Editing a minibinder against a carrier domain-containing protein

The target was a carrier domain-containing protein from Hyphomicrobiales.

Target sequence: MTIETRRIVVDALQKAMGTFDNSELSARLNDPAGNVALSELGLDSLTGIEWCMEIETATGLELDPAVLGRLDTLSAFVAHVAGRIEAK

Starting binder sequence: SRRARKARREELMERARSAHRAVRDLGREIRERGGDPDEDPEYVRQFAIAEVMLRAAMEARRELRRLD

The predicted pose of the binder on its target:
């Protein structure tokens, strides 16, 4: 895993969302053991697209933003990205 | 040249980010006045433009990578 991958994914989220107003959510995002439901992020399709773009910039992957609709949690998405990095 | 293509990609990415931020700001303003962004024609139009720009920026980056 994937602590480095989680950092990449969370940094990309922060770029895509701009500003977090919720310090509790921010603390959970930065905690390696933290689990955050993707529904808690309030993503719209634009933010999901930019999130994937920022991850692609950091990793060189090609990510389909539609995958976000099939995953329940941040940890599941981090595992998805980590698996894609390993398959490269 | 490779340098020119990289600069164009970065410009497309920054324009897409700016378009997304503008849509987010407009949505916030609509909500602050009690409106629903999904019912606001300007929001719907700008959202569609931002989506096109984000997808185009992603595709431009992917194409540069494949040419590497």
């Amino acid at each position: 895993m994937t602590i480095e991958t989680r950092r990449i994914v969370v940094d990309a989220l922060q770029k895509a969302m701009g500003t977090f107003d919720n310090s509790e959510l921010s603390a959970r995002l930065n905690d390696p053991a933290g689990n955050v439901a993707l529904s808690e992020l309030g993503l719209d399709s634009l933010t999901g697209i930019e999130w994937c773009m920022e991850i692609e910039t950091a990793t060189g992957l090609e990510l389909d933003p539609a995958v976000l609709g099939r995953l329940d949690t941040l940890s599941a998405f981090v595992a998805h990205v980590a698996g894609r990095i390993e398959a490269k | 040249s490779r340098r020119a293509r990289k600069a164009r990609r970065e410009e497309l990415m920054e324009r897409a980010r700016s378009a997304h931020r503008a849509v987010r700001d407009l949505g916030r303003e609509i909500r602050e006045r009690g409106g629903d962004p999904d019912e606001d024609p300007e929001y719907v139009r700008q959202f569609a433009i931002a989506e096109v720009m984000l997808r185009a920026a992603m595709e431009a980056r992917r194409e540069l990578r494949r040419l590497d």

All structures and outcomes described here were computed, and none has been tested in the laboratory.

1. The first round tried R24K + R55Y. Binder R24, in helix 1, had hydrogen-bonded to the backbone of target A16 and rested against M17, while binder R55, in helix 2, lay on target I49. Predicted affinity fell, and the starting design remained the incumbent. Binder Y55 kept target I49 and reached P65, but K24 only grazed the target. The shorter lysine's loss of the backbone bond was a plausible cause.

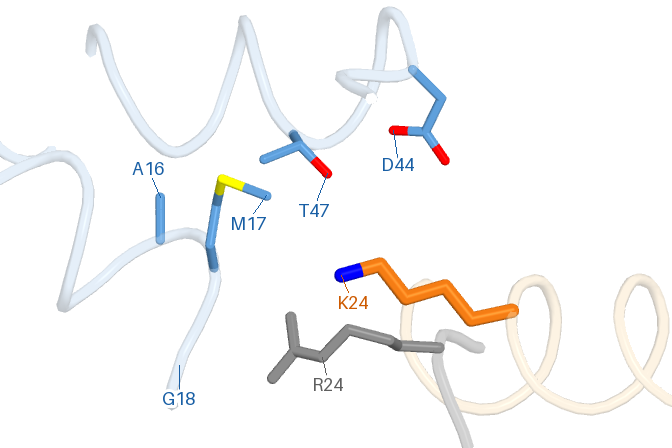
R24K is shown beside target A16, M17, G18, D44 and T47, with the old side chain gray, the new one orange and target residues blue. In every panel, a dashed line is a polar contact in that particular model; the description keeps to bonds found in a majority of the models.

2. Next came F47L + L54I, both in helix 2. Binder F47 had covered target D44 and L46, and binder L54 had sat among target L46, I49, E50 and M53. Predicted binding was much weaker. Binder L47 retained only target L46, and binder I54 no longer reached target E50 or M53. Isoleucine branches close to the backbone and may have fitted this surface poorly, although its effect was not isolated.

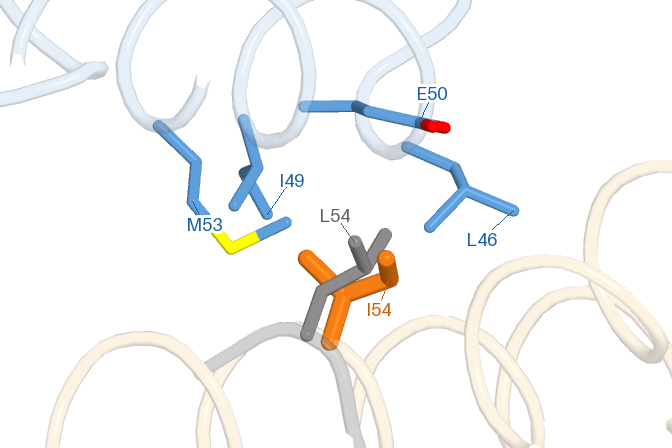
L54I is shown with target L46, I49, E50 and M53.

3. In G27A + M58K, a helix 1 glycine with no lasting target contact changed along with a helix 2 methionine that had leaned on target C52 and M53. Predicted affinity fell sharply. The variant could not be placed reliably on the target, so its contacts were unknown. Bringing a charge onto that nonpolar patch may have been costly.

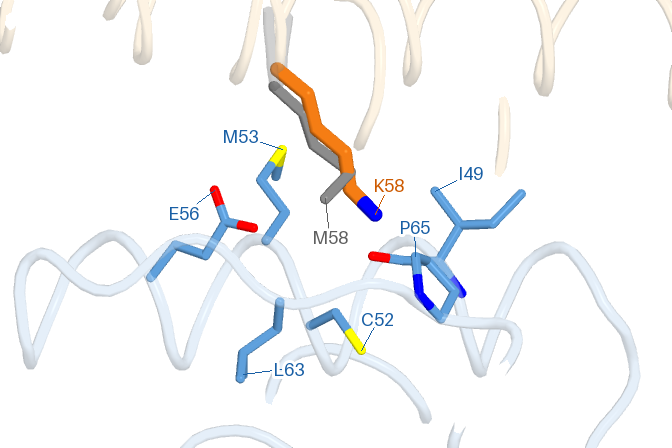
M58K is overlaid on the earlier pose, near target I49, C52, M53 and P65.

4. This round combined M13G + L54M. Binder M13, in helix 1, had touched target M53 and T57, and binder L54 had spanned target L46, I49, E50 and M53. The variant was predicted to bind far more weakly. G13 made no stable contact, and binder M54 and V23 both lacked contact with target L46. Glycine removes a side chain and tends to loosen a helix, which could have compounded the thinner packing.

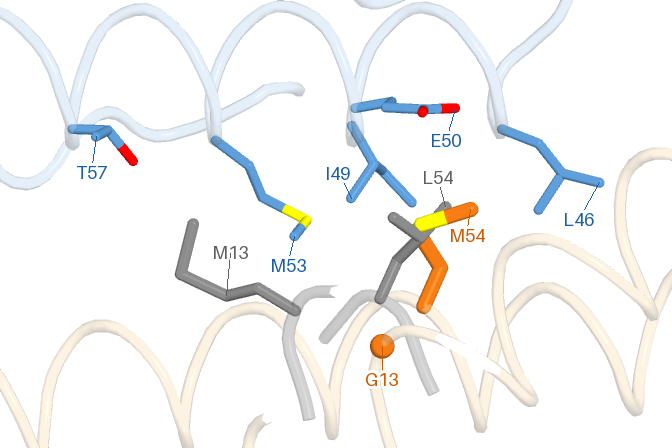
L54M + M13G is shown with target L46, I49, E50, M53 and T57.

5. The edits H20M + R62K altered one polar residue in each helix. Binder H20 had lain against target L46 and T47, hydrogen-bonding to T47 and E50. Binder R62 had formed a salt bridge with target E56, touched E62 and bonded to the L63 backbone. A large fall in predicted affinity followed, and no dependable binding arrangement emerged. Methionine cannot reproduce histidine's hydrogen bonds, whereas lysine preserves arginine's charge, so H20M was the likelier cause.

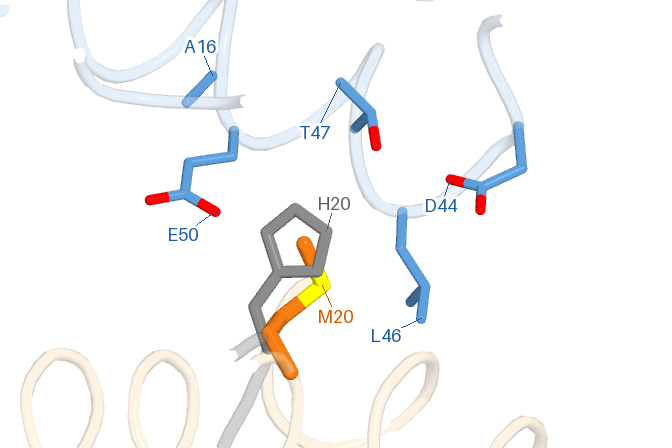
H20M is shown with target A16, D44, L46, T47 and E50.

6. R17W + L54F introduced two aromatic rings. Binder R17, in helix 1, had touched target M53 and formed a salt bridge with E54, while binder L54 had occupied the patch around target I49 and M53. Predicted binding became far weaker, and the binder's position was uncertain. The missing charge pair, crowding by the rings, or both could have been responsible.

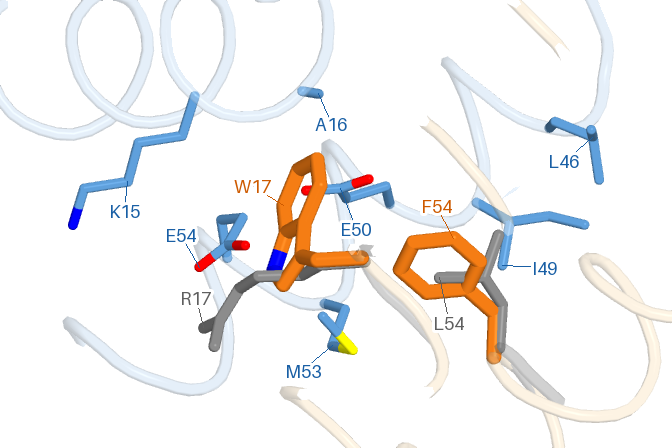
L54F + R17W is overlaid on the earlier pose, near target L46, I49, E50, M53 and E54.

7. R15I + Q46L changed binder residues in helices 1 and 2, neither of which had consistently touched the target. Predicted affinity rose, and this variant became the incumbent. The new side chains also stayed off the interface. Elsewhere, binder R61 gained hydrogen bonds to target T57 and the M53 backbone, and binder R65 moved its backbone bond from target G60 to E56, leaving the like charge of target K88. The edits may have acted indirectly by adjusting the helices, but no direct contact explained the gain.

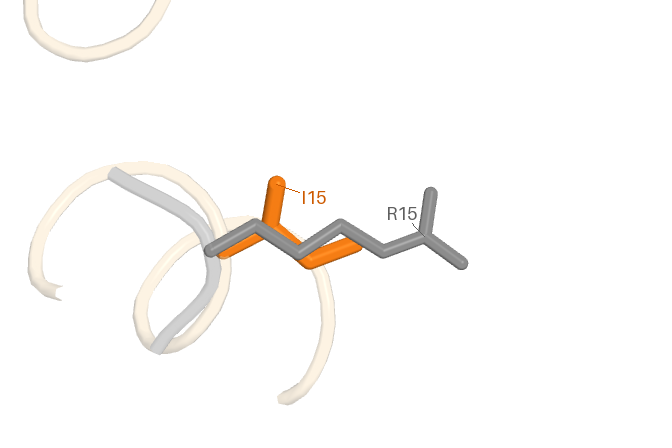
R15I is shown with no target residue near enough to draw.

8. S18A + A57L was made on the new incumbent, again at a site in each helix without persistent target contact. The variant was predicted to bind more tightly, and both edits were carried forward. Binder L57 only brushed target M53, but neighboring contacts shifted: binder A16 met target M53, binder M13 reached target E54, and binder E51 hydrogen-bonded to target S45. Binder R17 and L54 gave up target M53. Alanine's preference for helices and repacking around the leucine were both possible contributors.

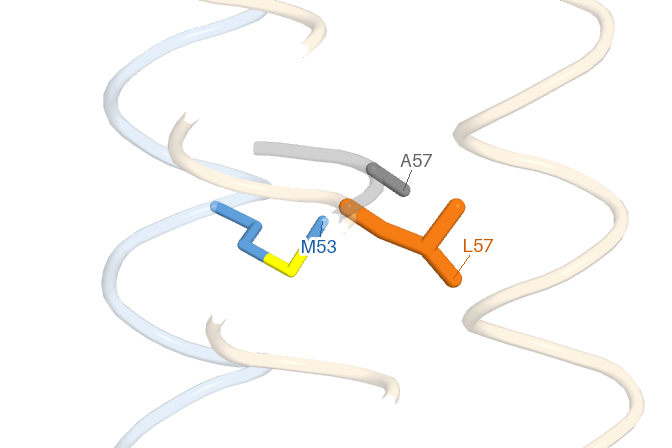
A57L is shown beside target M53.

9. R24Y + R62L replaced two binder arginines. The first had bonded to the backbone of target A16, and the second had engaged target E56, E62 and the L63 backbone. Predicted affinity fell steeply, with no trustworthy placement of the binder. Leucine offers neither a charge nor a side-chain hydrogen bond to that acidic patch, and tyrosine may have been unable to replace the backbone bond.

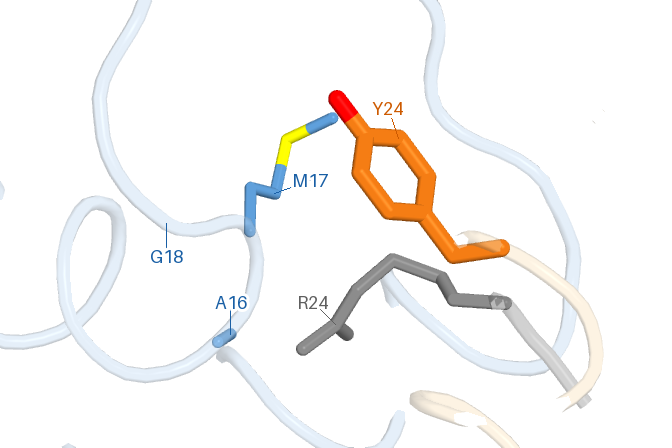
R24Y is shown with target A16, M17 and G18.

10. F47I + E51Y edited successive turns of helix 2. Binder F47 had rested on target D44 and L46, while binder E51 had bonded to target S45 and touched I49. Much weaker binding was predicted, and the complex was too uncertain for contacts to be assigned. A bulky tyrosine may not have fitted where glutamate had, though isoleucine could also have contributed.

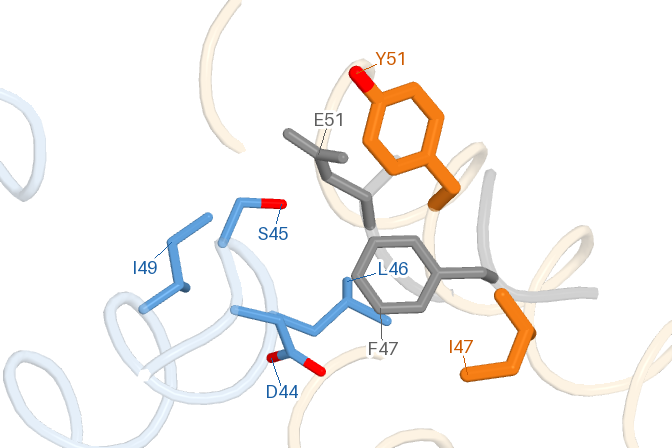
F47I + E51Y is shown with target D44, S45, L46 and I49.

11. The next pair was A16K + R55Q. Binder A16, in helix 1, had sat against target M53, and binder R55 against target I49. This design was predicted to bind much more weakly and had no well-defined position on the target. A long, charged lysine probably suited the space beside the methionine poorly, and glutamine offered less nonpolar length than arginine.

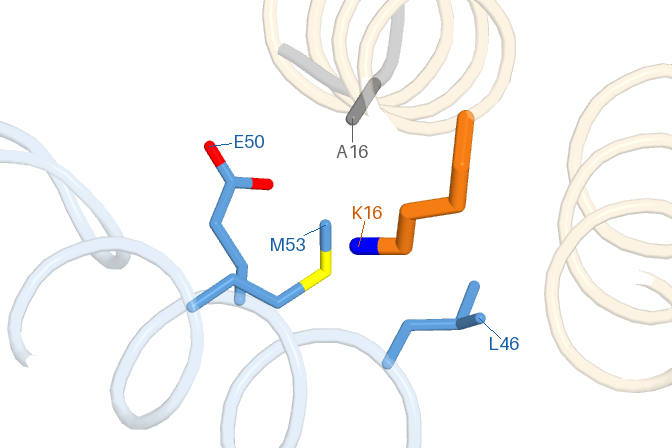
A16K is shown with target L46, E50 and M53.

12. R17Q + R24L removed two charges from helix 1. Binder R17 had paired with target E54 while lying near the positive K15, and binder R24 had bonded to the backbone of target A16. Predicted affinity fell by a wide margin. Neither replacement held on to the target, and binder M13 and A16 lost target M53, although helix 2 gained some packing. The arginines may therefore have helped to tether helix 1.

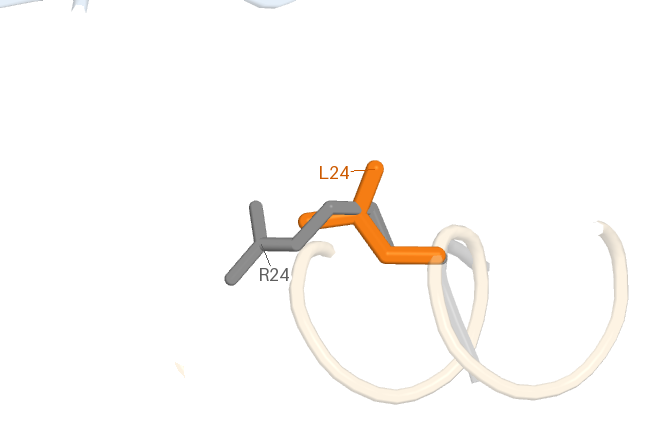
R24L is shown with the old binder overlaid on the new pose and no target residue near enough to draw.

13. E51L + L57F returned to helix 2, where binder E51 had contacted target S45 and I49 and binder L57 had skimmed target M53. Predicted binding was far weaker, and no reliable complex was obtained. Leucine could not keep the hydrogen bond to the serine, and phenylalanine may have crowded the methionine. Extra hydrophobic surface was evidently not enough.

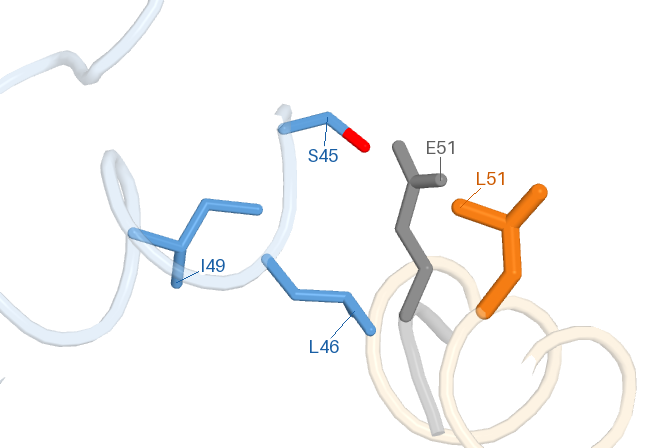
E51L is shown with target S45, L46 and I49.

14. A19I + F47E changed a helix 1 alanine without regular target contact and the ring that had covered target D44 and L46. Predicted affinity was essentially unchanged, so the incumbent was kept. Binder I19 stayed off the interface, while binder E47 still touched target L46 and added a hydrogen bond to S45. That bond may have offset the missing ring. An aromatic residue thus seemed dispensable here, which cast more suspicion on the partner edits in rounds 2 and 10.

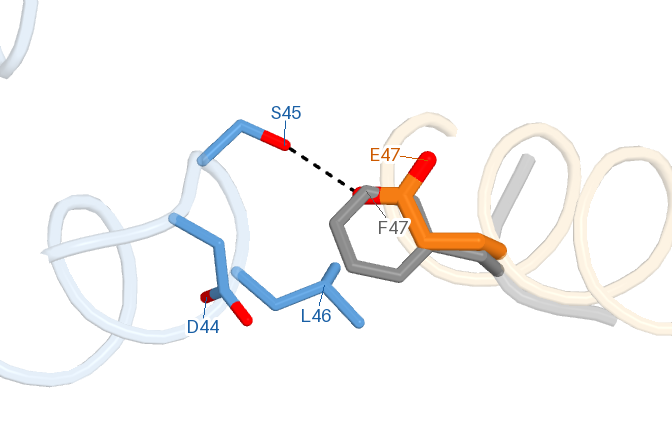
F47E is shown with target D44, S45 and L46.

15. R17H + R62K edited the binder arginines that had formed salt bridges with target E54 and E56, respectively. The variant was predicted to bind more weakly. Binder K62 preserved the arginine's contacts, whereas binder H17 exchanged the salt bridge for hydrogen bonds to target E50 and E54. A mostly neutral histidine probably served these acidic residues less well. The retained lysine contacts also supported H20M as the larger problem in round 5.

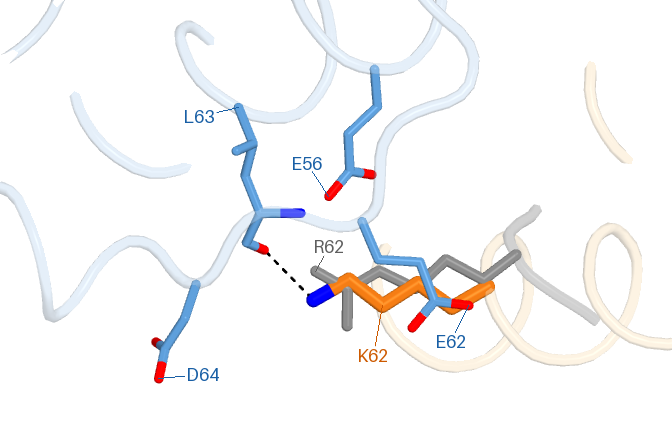
R62K is shown with target E56, E62, L63 and D64.

16. In M13K + L57A, binder M13 had lain against target M53 and E54, and binder L57 had lightly touched M53. Predicted affinity fell. Binder K13 formed a salt bridge with target E54 but lost M53, which binder A57 still only grazed. Binder R17 also gained a salt bridge with target E50. The added charge pairs apparently did not repay the loss of nonpolar packing.

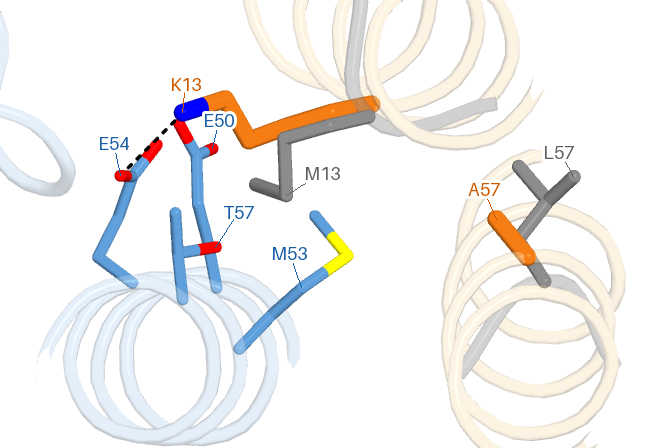
M13K + L57A is shown with target E50, M53, E54 and T57.

17. M13A + L54W shortened one side chain and enlarged another. In the incumbent, binder M13 had contacted target M53 and E54, and binder L54 had contacted target I49. Predicted binding was much weaker, and the binder's placement was unresolved. Alanine probably left a gap, while tryptophan may have been too large for the middle of the interface.

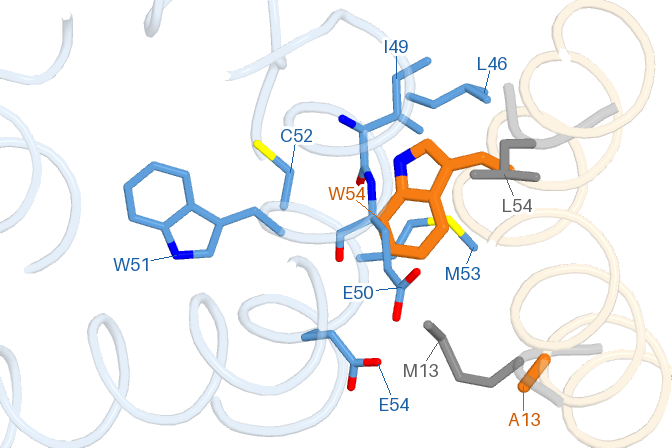
L54W + M13A is overlaid on the earlier pose, near target L46, I49, E50, M53 and E54.

The best design overall came from round 8 and carried R15I + S18A + Q46L + A57L. It was predicted to bind far more tightly than the starting design, with a confidently modelled interface.

Final binder sequence: SRRARKARREELMEIARAAHRAVRDLGREIRERGGDPDEDPEYVRLFAIAEVMLRALMEARRELRRLD

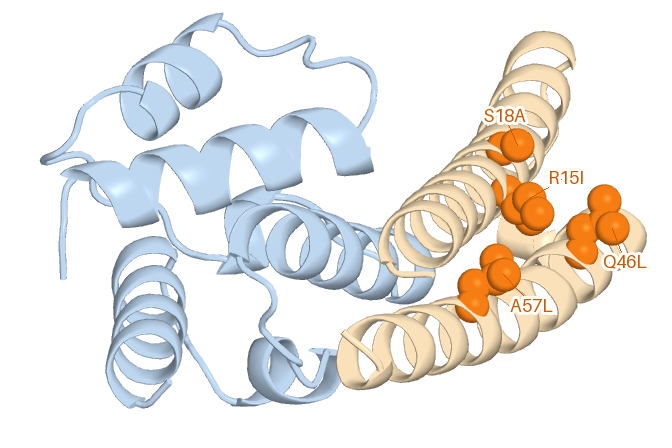
The final complex is shown with the target pale blue, the binder pale orange and the side chains changed from the start as orange spheres.

The predictions favored a binder that covers target L46, I49 and M53 with moderately sized nonpolar side chains, supplied here by binder M13, A16, V23, A50, L54 and M58. Around this center they favored hydrogen bonds from binder H20 to target T47 and E50, from binder R24 to the backbone of target A16, and from binder E51 to target S45. Positive side chains at binder positions 17, 62 and 66 matched target E54, E56 and E62, and binder position 47 accommodated either phenylalanine or glutamate.

The predictions disfavored variants with lysine at binder positions 13, 16 or 58, a very small residue at 13, aromatic rings at 51, 54 or 57, or any tested replacement of binder R17, H20, R24, L54 or R62. Because edits came in pairs, these assignments to single positions remain inferences. The gains in predicted affinity came from keeping the contact residues and placing nonpolar, mostly helix-favoring residues beside or away from the interface.